Client: The target is a nitroreductase from Actinomycetes, with this sequence: MGLIDHRPRRLLRRALRMPLWLYRHDLGWLLGTRVVYLATRGRRTGLRRETVLEVVGLNRAAGTVYVVSGWGARSDWYRNLLSAPALEIRLGRRRLQAPRHRFLDAEECRSLLIGYRARHPYAWKVIAPMLGFPADPSGIRGLDRVRAVSFSPASRPTPYRNDDEPARA

The starting minibinder is: DEEEEIREDLLEAKGFVDSILEEFAGPNADEVIEAFLEEYPEYREVYERVKNIEESNDDFTEADLYIFEAMIGIFLDFLDEQ

Folding the sequences together gives this model.
Amino acid sequence: MGLIDHRPRRLLRRALRMPLWLYRHDLGWLLGTRVVYLATRGRRTGLRRETVLEVVGLNRAAGTVYVVSGWGARSDWYRNLLSAPALEIRLGRRRLQAPRHRFLDAEECRSLLIGYRARHPYAWKVIAPMLGFPADPSGIRGLDRVRAVSFSPASRPTPYRNDDEPARA
Amino acid sequence: DEEEEIREDLLEAKGFVDSILEEFAGPNADEVIEAFLEEYPEYREVYERVKNIEESNDDFTEADLYIFEAMIGIFLDFLDEQ
Repeated sequence: MGLIDHRPRRLLRRALRMPLWLYRHDLGWLLGTRVVYLATRGRRTGLRRETVLEVVGLNRAAGTVYVVSGWGARSDWYRNLLSAPALEIRLGRRRLQAPRHRFLDAEECRSLLIGYRARHPYAWKVIAPMLGFPADPSGIRGLDRVRAVSFSPASRPTPYRNDDEPARA
Repeated sequence: DEEEEIREDLLEAKGFVDSILEEFAGPNADEVIEAFLEEYPEYREVYERVKNIEESNDDFTEADLYIFEAMIGIFLDFLDEQ
């Protein structure tokens, strides 16, 4: 008998609109590091596409943000990244233009979700079913649809030429 | 109308927060929410206005709704840190 025995249907309908509204009004910092705003180039239209993704890991020293989709490769943002780099991410008060991205493999994805659940057991219990994450990320079968991506600052000059390039551009 | 829809949305969101507090904190709910608001004072005004929504004639805006909803995620992280 779970004490959370109803789903907030109205909140779920606003799950994308609410965070996008906050980011568009410079209030994205209220979302902390739980979510990240992502802008991609639409693979068919070439137009800017915006979405908000759940953050499941953060390497603060490297500035790397880890996201997942329980919808996997069926999500438009994931498919857009297969075609072109991200245009921008926003996390808390930070904006990163043209971040580098990397598609993570299944073992990395499993490790991220296991770690996220360990650090956020109450959040996992409440949020994971709503977002399509597997109930038990340690199981192989729960992860075959899940996809993970990391975003990092665009950043490092190559050792020879980039010693002379500004880190900012 | 729009104000009544926002109020209904806030009632659902408040009910969700209250359910989380009951499950996590039980009789300690007042202490837990106060500790949260001390750490995240940016939510105090909207939380206290919404807490009294059923007895209040306050006007609520779309911004109030979205700020309260943003609070829920931060609150869940706060609970996991306890």

Consultant: Every structure and every effect on binding discussed here comes from computation, not from experiment.

Client: Does E22I in the binder favour or disfavour binding?

Consultant: It is predicted to do neither. Position 22, on helix 1, has no lasting contact with the target as glutamate or as isoleucine, which probably explains the indifference. The starting design remains the reference, our point of comparison.

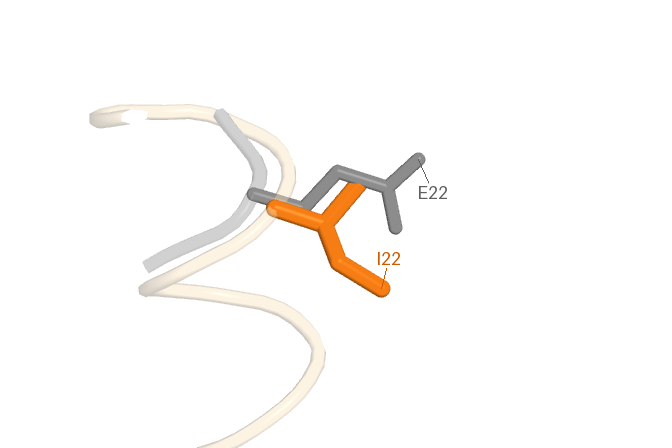
E22I, with no target residue near enough to draw; close-ups show the old side chain in gray, the new in orange and target residues in blue. Each close-up shows one of several predicted models, with close polar atoms joined by dashes; the discussion ignores those that don't recur across predictions.

Client: Is the E23A version a better binder than the reference?

Consultant: No, it is predicted to be poorer. E23, also on helix 1, lies against the target's L3 and forms a salt bridge with its K125. Alanine has neither the reach nor the charge for that, a plausible cause, though the variant's placement is too uncertain to read contacts from. E23 stays.

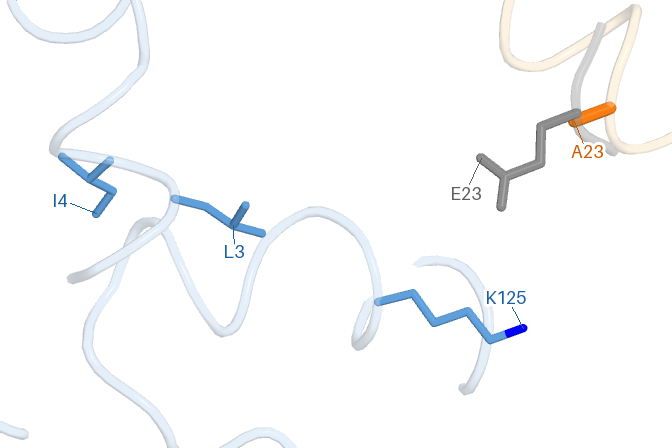
E23A with target residues L3, I4 and K125.

Client: I only have budget for variants that improve binding. Does E42K with Y66L and E69N qualify?

Consultant: It doesn't; predicted binding falls sharply. In the reference, E42 on helix 3 touches the target's W29. On helix 4, Y66 hydrogen-bonds to target R17 and covers M18, W21 and L22, while E69 meets L11 and M18 and pairs with R14. The variant yields no reliable model of the complex, so the blame can't be divided, and all three swaps are dropped.

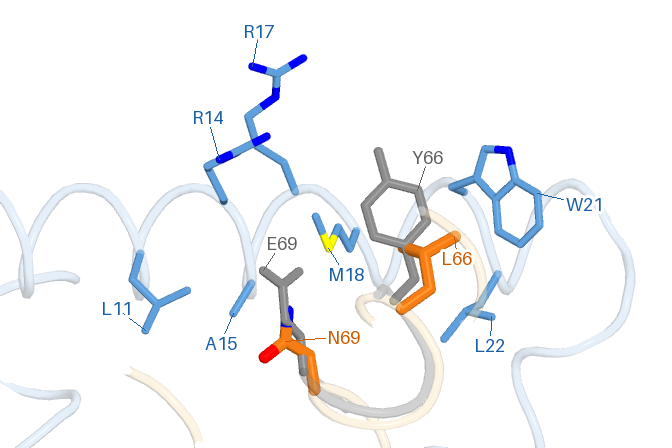
Y66L and E69N with target residues L11, R14, A15, R17, M18, W21 and L22.

Client: Is complex formation favoured or disfavoured by A70V?

Consultant: Strongly disfavoured, by prediction. A70 on helix 4 nestles against the target's L30 and L31. Valine suits leucines chemically, but its branched side chain may be too bulky where the helix lies so close. That is an inference, since the variant has no dependable binding position. Alanine stays.

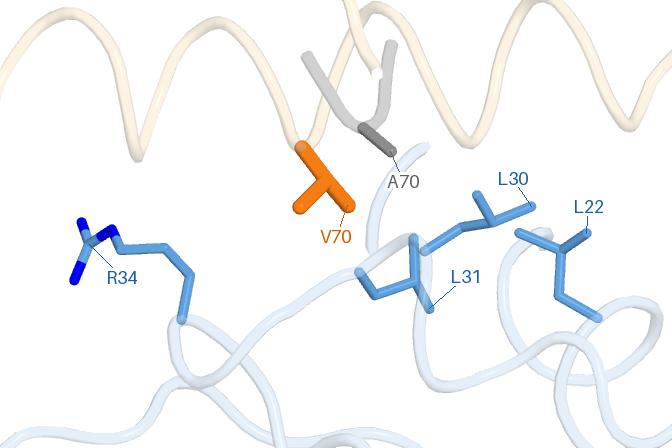
A70V with target residues L22, L30, L31 and R34.

Client: Which better describes the variant with E5P and G73L: stronger than the reference, or weaker?

Consultant: A stronger binder, as modelled. G73 on helix 4 offers only a backbone hydrogen bond to the target's R34, whereas leucine rests against that arginine, whose long stem can serve as a nonpolar surface. On helix 1, E5 merely grazes target R10, and proline makes no regular contact. Some interactions go, including the binder's E69 salt bridge to R14. The leucine looks the likelier contributor, but the swaps aren't separated. Both enter the new reference.

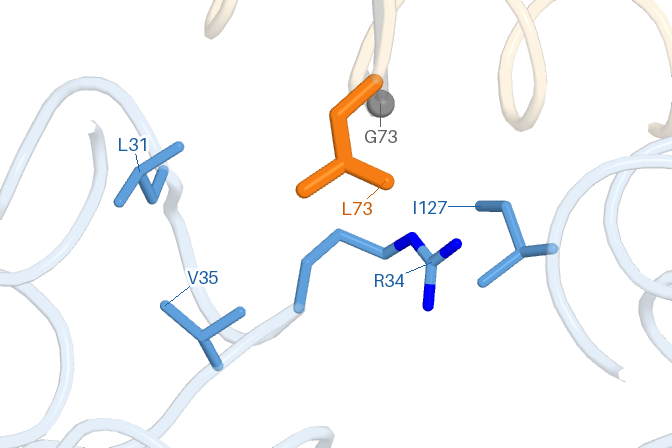
G73L with target residues L31, R34, V35 and I127.

Client: Does E4D with F16Y favour or disfavour binding?

Consultant: It disfavours predicted binding. F16 on helix 1 fits among the target's L3, P8, L11 and V126, while tyrosine only brushes L11 and V126. Its hydroxyl may be unwelcome in such greasy surroundings. Binder position 4 stays clear of the target either way, so I suspect the tyrosine, without proof. Neither swap is kept.

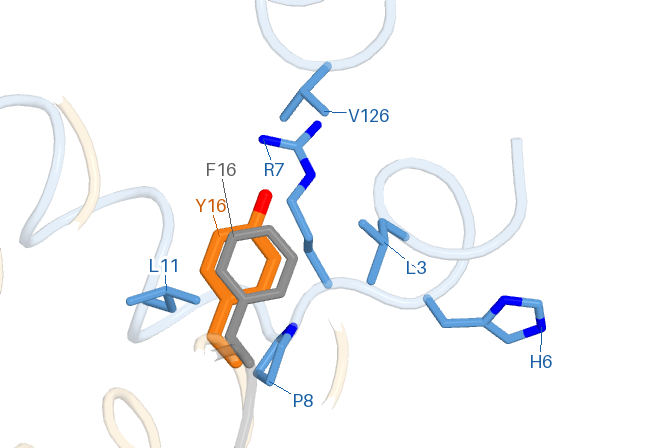
F16Y with target residues L3, H6, R7, P8, L11 and V126.

Client: Is the E69F version a better binder than the reference?

Consultant: Yes, it is predicted to be better. In the reference, E69 lies against the target's L11 and M18, with no salt bridge to R14. Phenylalanine keeps those neighbours and extends to A15 and R14. The likely gain comes from covering a largely nonpolar patch with a ring in place of a charge. This variant becomes the reference.

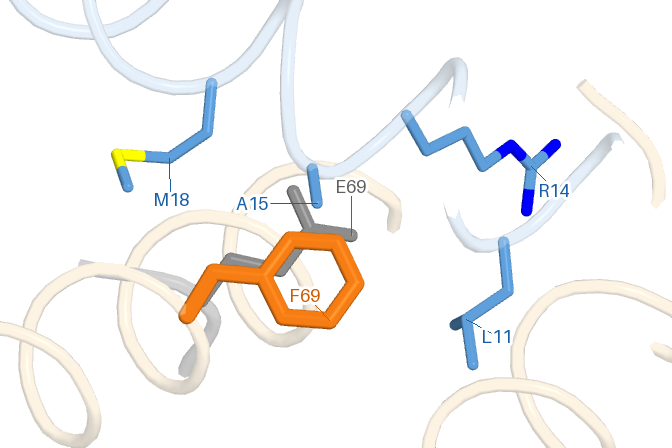
E69F with target residues L11, R14, A15 and M18.

Client: Does P5E with E12N qualify as an improvement?

Consultant: It doesn't; computed binding is flat. P5 now touches the target's R10, and restoring glutamate keeps that contact while adding a salt bridge to R14. Further along helix 1, asparagine mostly gives up the contact E12 has with target L11. A gain and a loss may cancel, or both may be minor. The reference is unchanged.

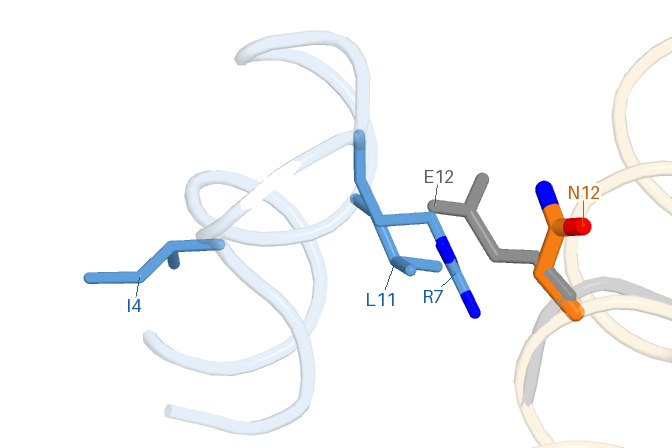
E12N with target residues I4, R7 and L11.

Client: Is complex formation favoured or disfavoured by Y43F?

Consultant: Neither, according to the prediction. Y43 on helix 3 leans on the target's L30 and hydrogen-bonds to its backbone. Phenylalanine loses the bond but keeps the ring contact, suggesting that the hydroxyl adds little. With nothing gained, tyrosine stays.

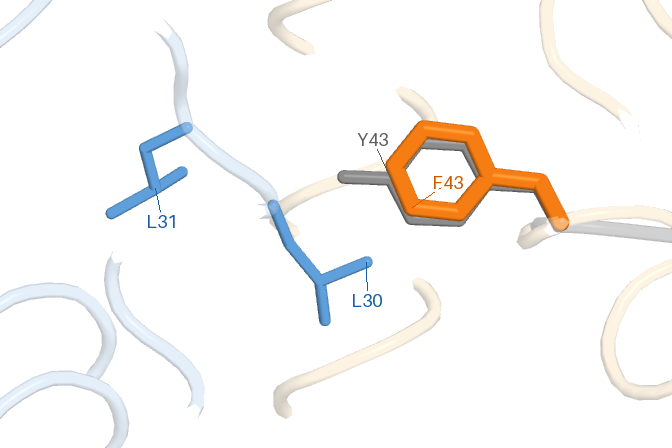
Y43F with target residues L30 and L31.

Client: Is the variant with D1W, E23S and E62D stronger or weaker than the reference?

Consultant: Weaker, in the prediction. E23 here hydrogen-bonds to the target's Y122, and the short serine makes no lasting contact. On helix 4, shortening E62 moves its salt bridge from target R17 to R14. At the binder's tip, D1 skims R14 and tryptophan finds no partner. Losing E23 fits the alanine result, but the other swaps may contribute. None is carried forward.

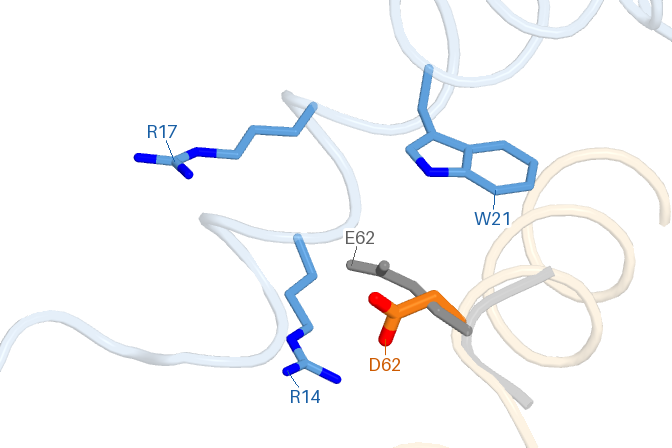
E62D with target residues R14, R17 and W21.

Client: Does E12D with L65F favour or disfavour binding?

Consultant: It is expected to do neither. Aspartate trades E12's contact with the target's L11 for a salt bridge to R7. On helix 4, L65 touches target R14, and phenylalanine spreads to L11 and A15 as well. However, the binder's F69 then loses L11 and R14, so the rings may be competing for the same surface. The reference stands.

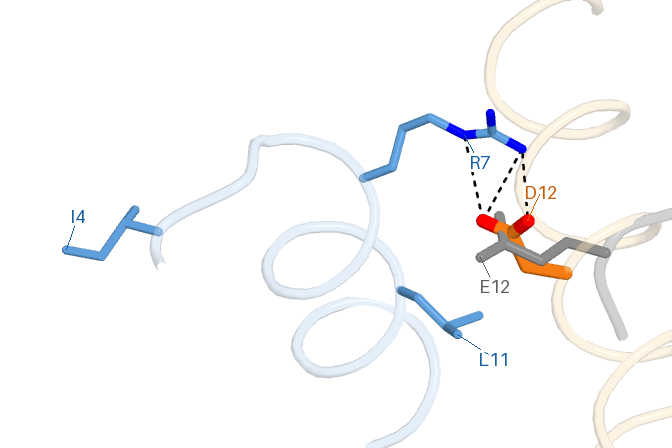
E12D with target residues I4, R7 and L11.

Client: Is the version with P5E, A63K and L79I a better binder than the reference?

Consultant: Yes, it is the better binder by prediction. Glutamate at 5 again keeps the target's R10 and adds a salt bridge to R14. On helix 4, lysine at 63 touches target W21, as alanine does, and isoleucine at 79 touches Y122, as leucine does. The salt bridge is the visible difference, but it also appears in the flat variant with E12N, so it can't take sole credit. All three swaps join the reference.

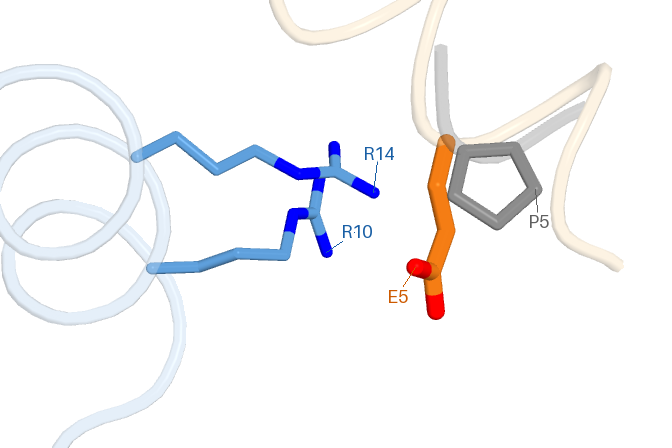
P5E with target residues R10 and R14.

Client: Does Y43W earn a place in my budget?

Consultant: It doesn't; predicted binding goes down. Tryptophan still touches the target's L30 but loses the backbone hydrogen bond. Phenylalanine loses that bond harmlessly, so bulk is the likelier problem. Consistent with this, the binder's E42 parts from target W29 and L30, and its I67 parts from L30. Y43 stays.

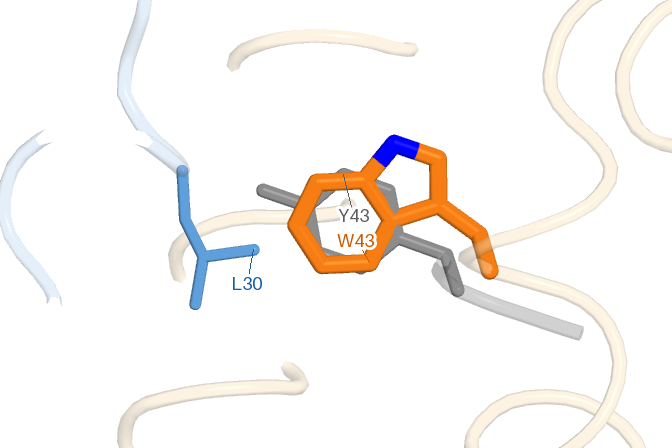
Y43W with target residue L30.

Client: Is complex formation favoured or disfavoured by E12N, R49K and I74R together?

Consultant: Disfavoured, as modelled. I74 on helix 4 sits against the target's L31, while arginine settles on nothing. A positive charge seems ill suited to a spot between leucines and target R34. Asparagine at 12 only grazes target R7 and L11, and position 49 on helix 3 is out of contact either way. I74R is my main suspect, though it isn't isolated. The reference holds.

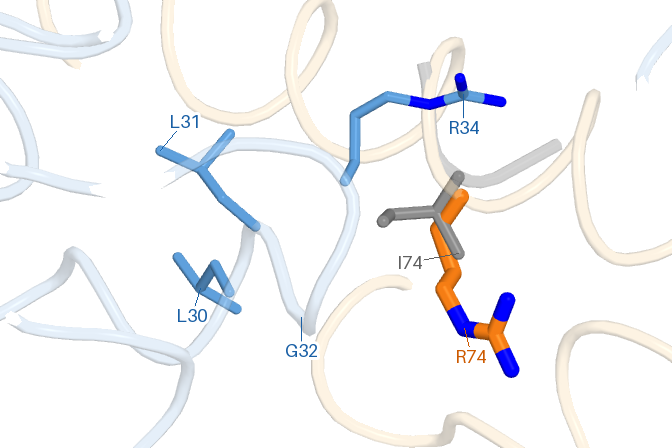
I74R with target residues L30, L31, G32 and R34.

Client: Is the variant with F16L and I20Y stronger or weaker?

Consultant: Neither; it is predicted to bind equivalently. In this reference, F16 touches the target's V126, and I20, a turn along helix 1, touches Y122. Leucine at 16 loses contact, but tyrosine at 20 takes over V126 while leaving Y122. One ring may be standing in for the other. Neither swap is adopted.

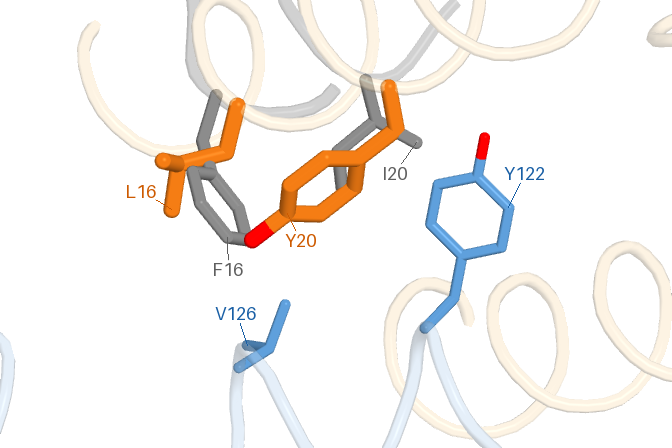
I20Y and F16L with target residues Y122 and V126.

Client: Does D9Q with I74V favour or disfavour binding?

Consultant: It disfavours predicted binding by a wide margin. D9 on helix 1 forms salt bridges with the target's R10 and R14. Neutral glutamine touches L11 and R14 but cannot pair charges. The smaller valine at 74 loses target L31 and hardly reaches L30, and the binder's E5, E12 and I67 also shed contacts. Lost charge pairing and looser packing could both matter, so D9 and I74 stay.

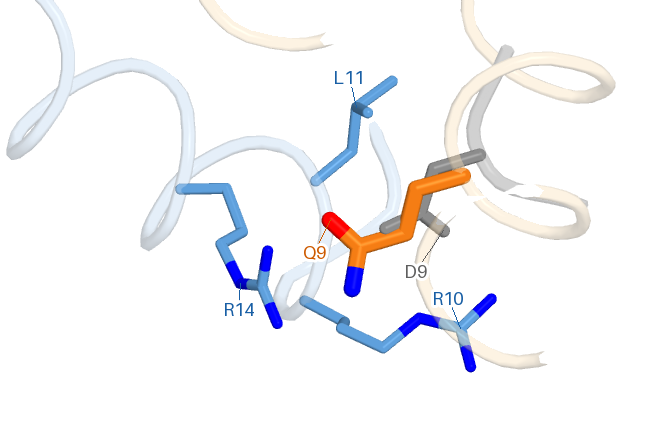
D9Q with target residues R10, L11 and R14.

Client: On the present reference, does Y43F make a better binder?

Consultant: No, they are predicted to be on par. Once more the ring stays against the target's L30, and the backbone hydrogen bond goes at no apparent cost. Tyrosine is retained.

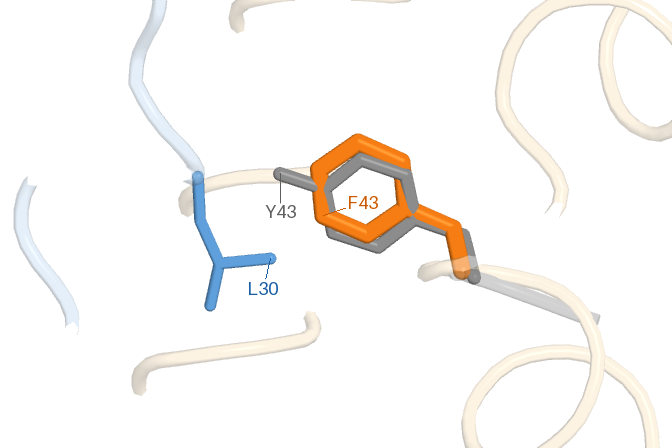
Y43F with target residue L30.

Client: Which design is best overall?

Consultant: The current reference, which carries A63K, E69F, G73L and L79I, with position 5 back at its original glutamate. It is predicted to bind far better than the start, and its interface is modelled with confidence. Its sequence is: DEEEEIREDLLEAKGFVDSILEEFAGPNADEVIEAFLEEYPEYREVYERVKNIEESNDDFTEKDLYIFFAMILIFLDFIDEQ

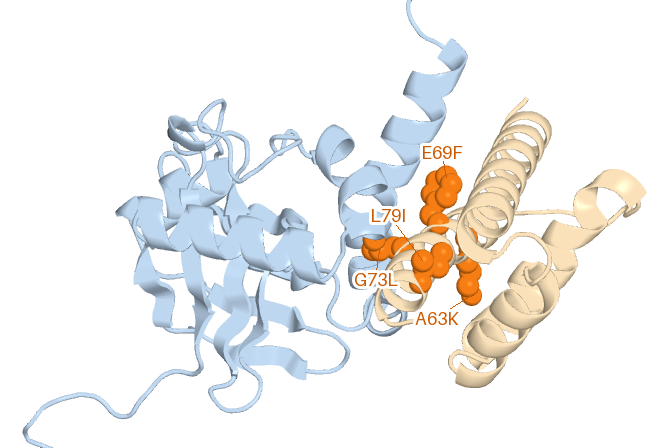
The final complex, with the target in pale blue, the binder in pale orange and side chains that differ from the start as orange spheres.

Client: What does this target want from a binder?

Consultant: The predictions favour a largely nonpolar helix 4 flanked by acidic side chains. Position 69 does well with an aromatic ring over the target's L11, R14, A15 and M18, which is the clearest single gain. Nearby, the binder's Y66 covers M18 and W21. The better designs have leucine at 73, against target R34 and I127, and isoleucine at 74, against L31. Further along, the binder's L76 and I79 meet Y122, D77 pairs with R34, and D80 hydrogen-bonds to the backbone of Y122 and A123, though none of these is tested alone.

On helix 1, the predictions favour acids at 5, 8 and 9, facing the target's R10 and R14, and glutamate at 23, reaching K125 and Y122. A nonpolar ring near target V126, supplied by F16, also appears useful. On helix 3, either tyrosine or phenylalanine at 43 suits target L30.

They argue against extra bulk at 43 and 70, and against trimming E23. Less certainly, because other swaps come along, they discourage neutralising D9, shrinking or charging I74, and adding a hydroxyl to F16.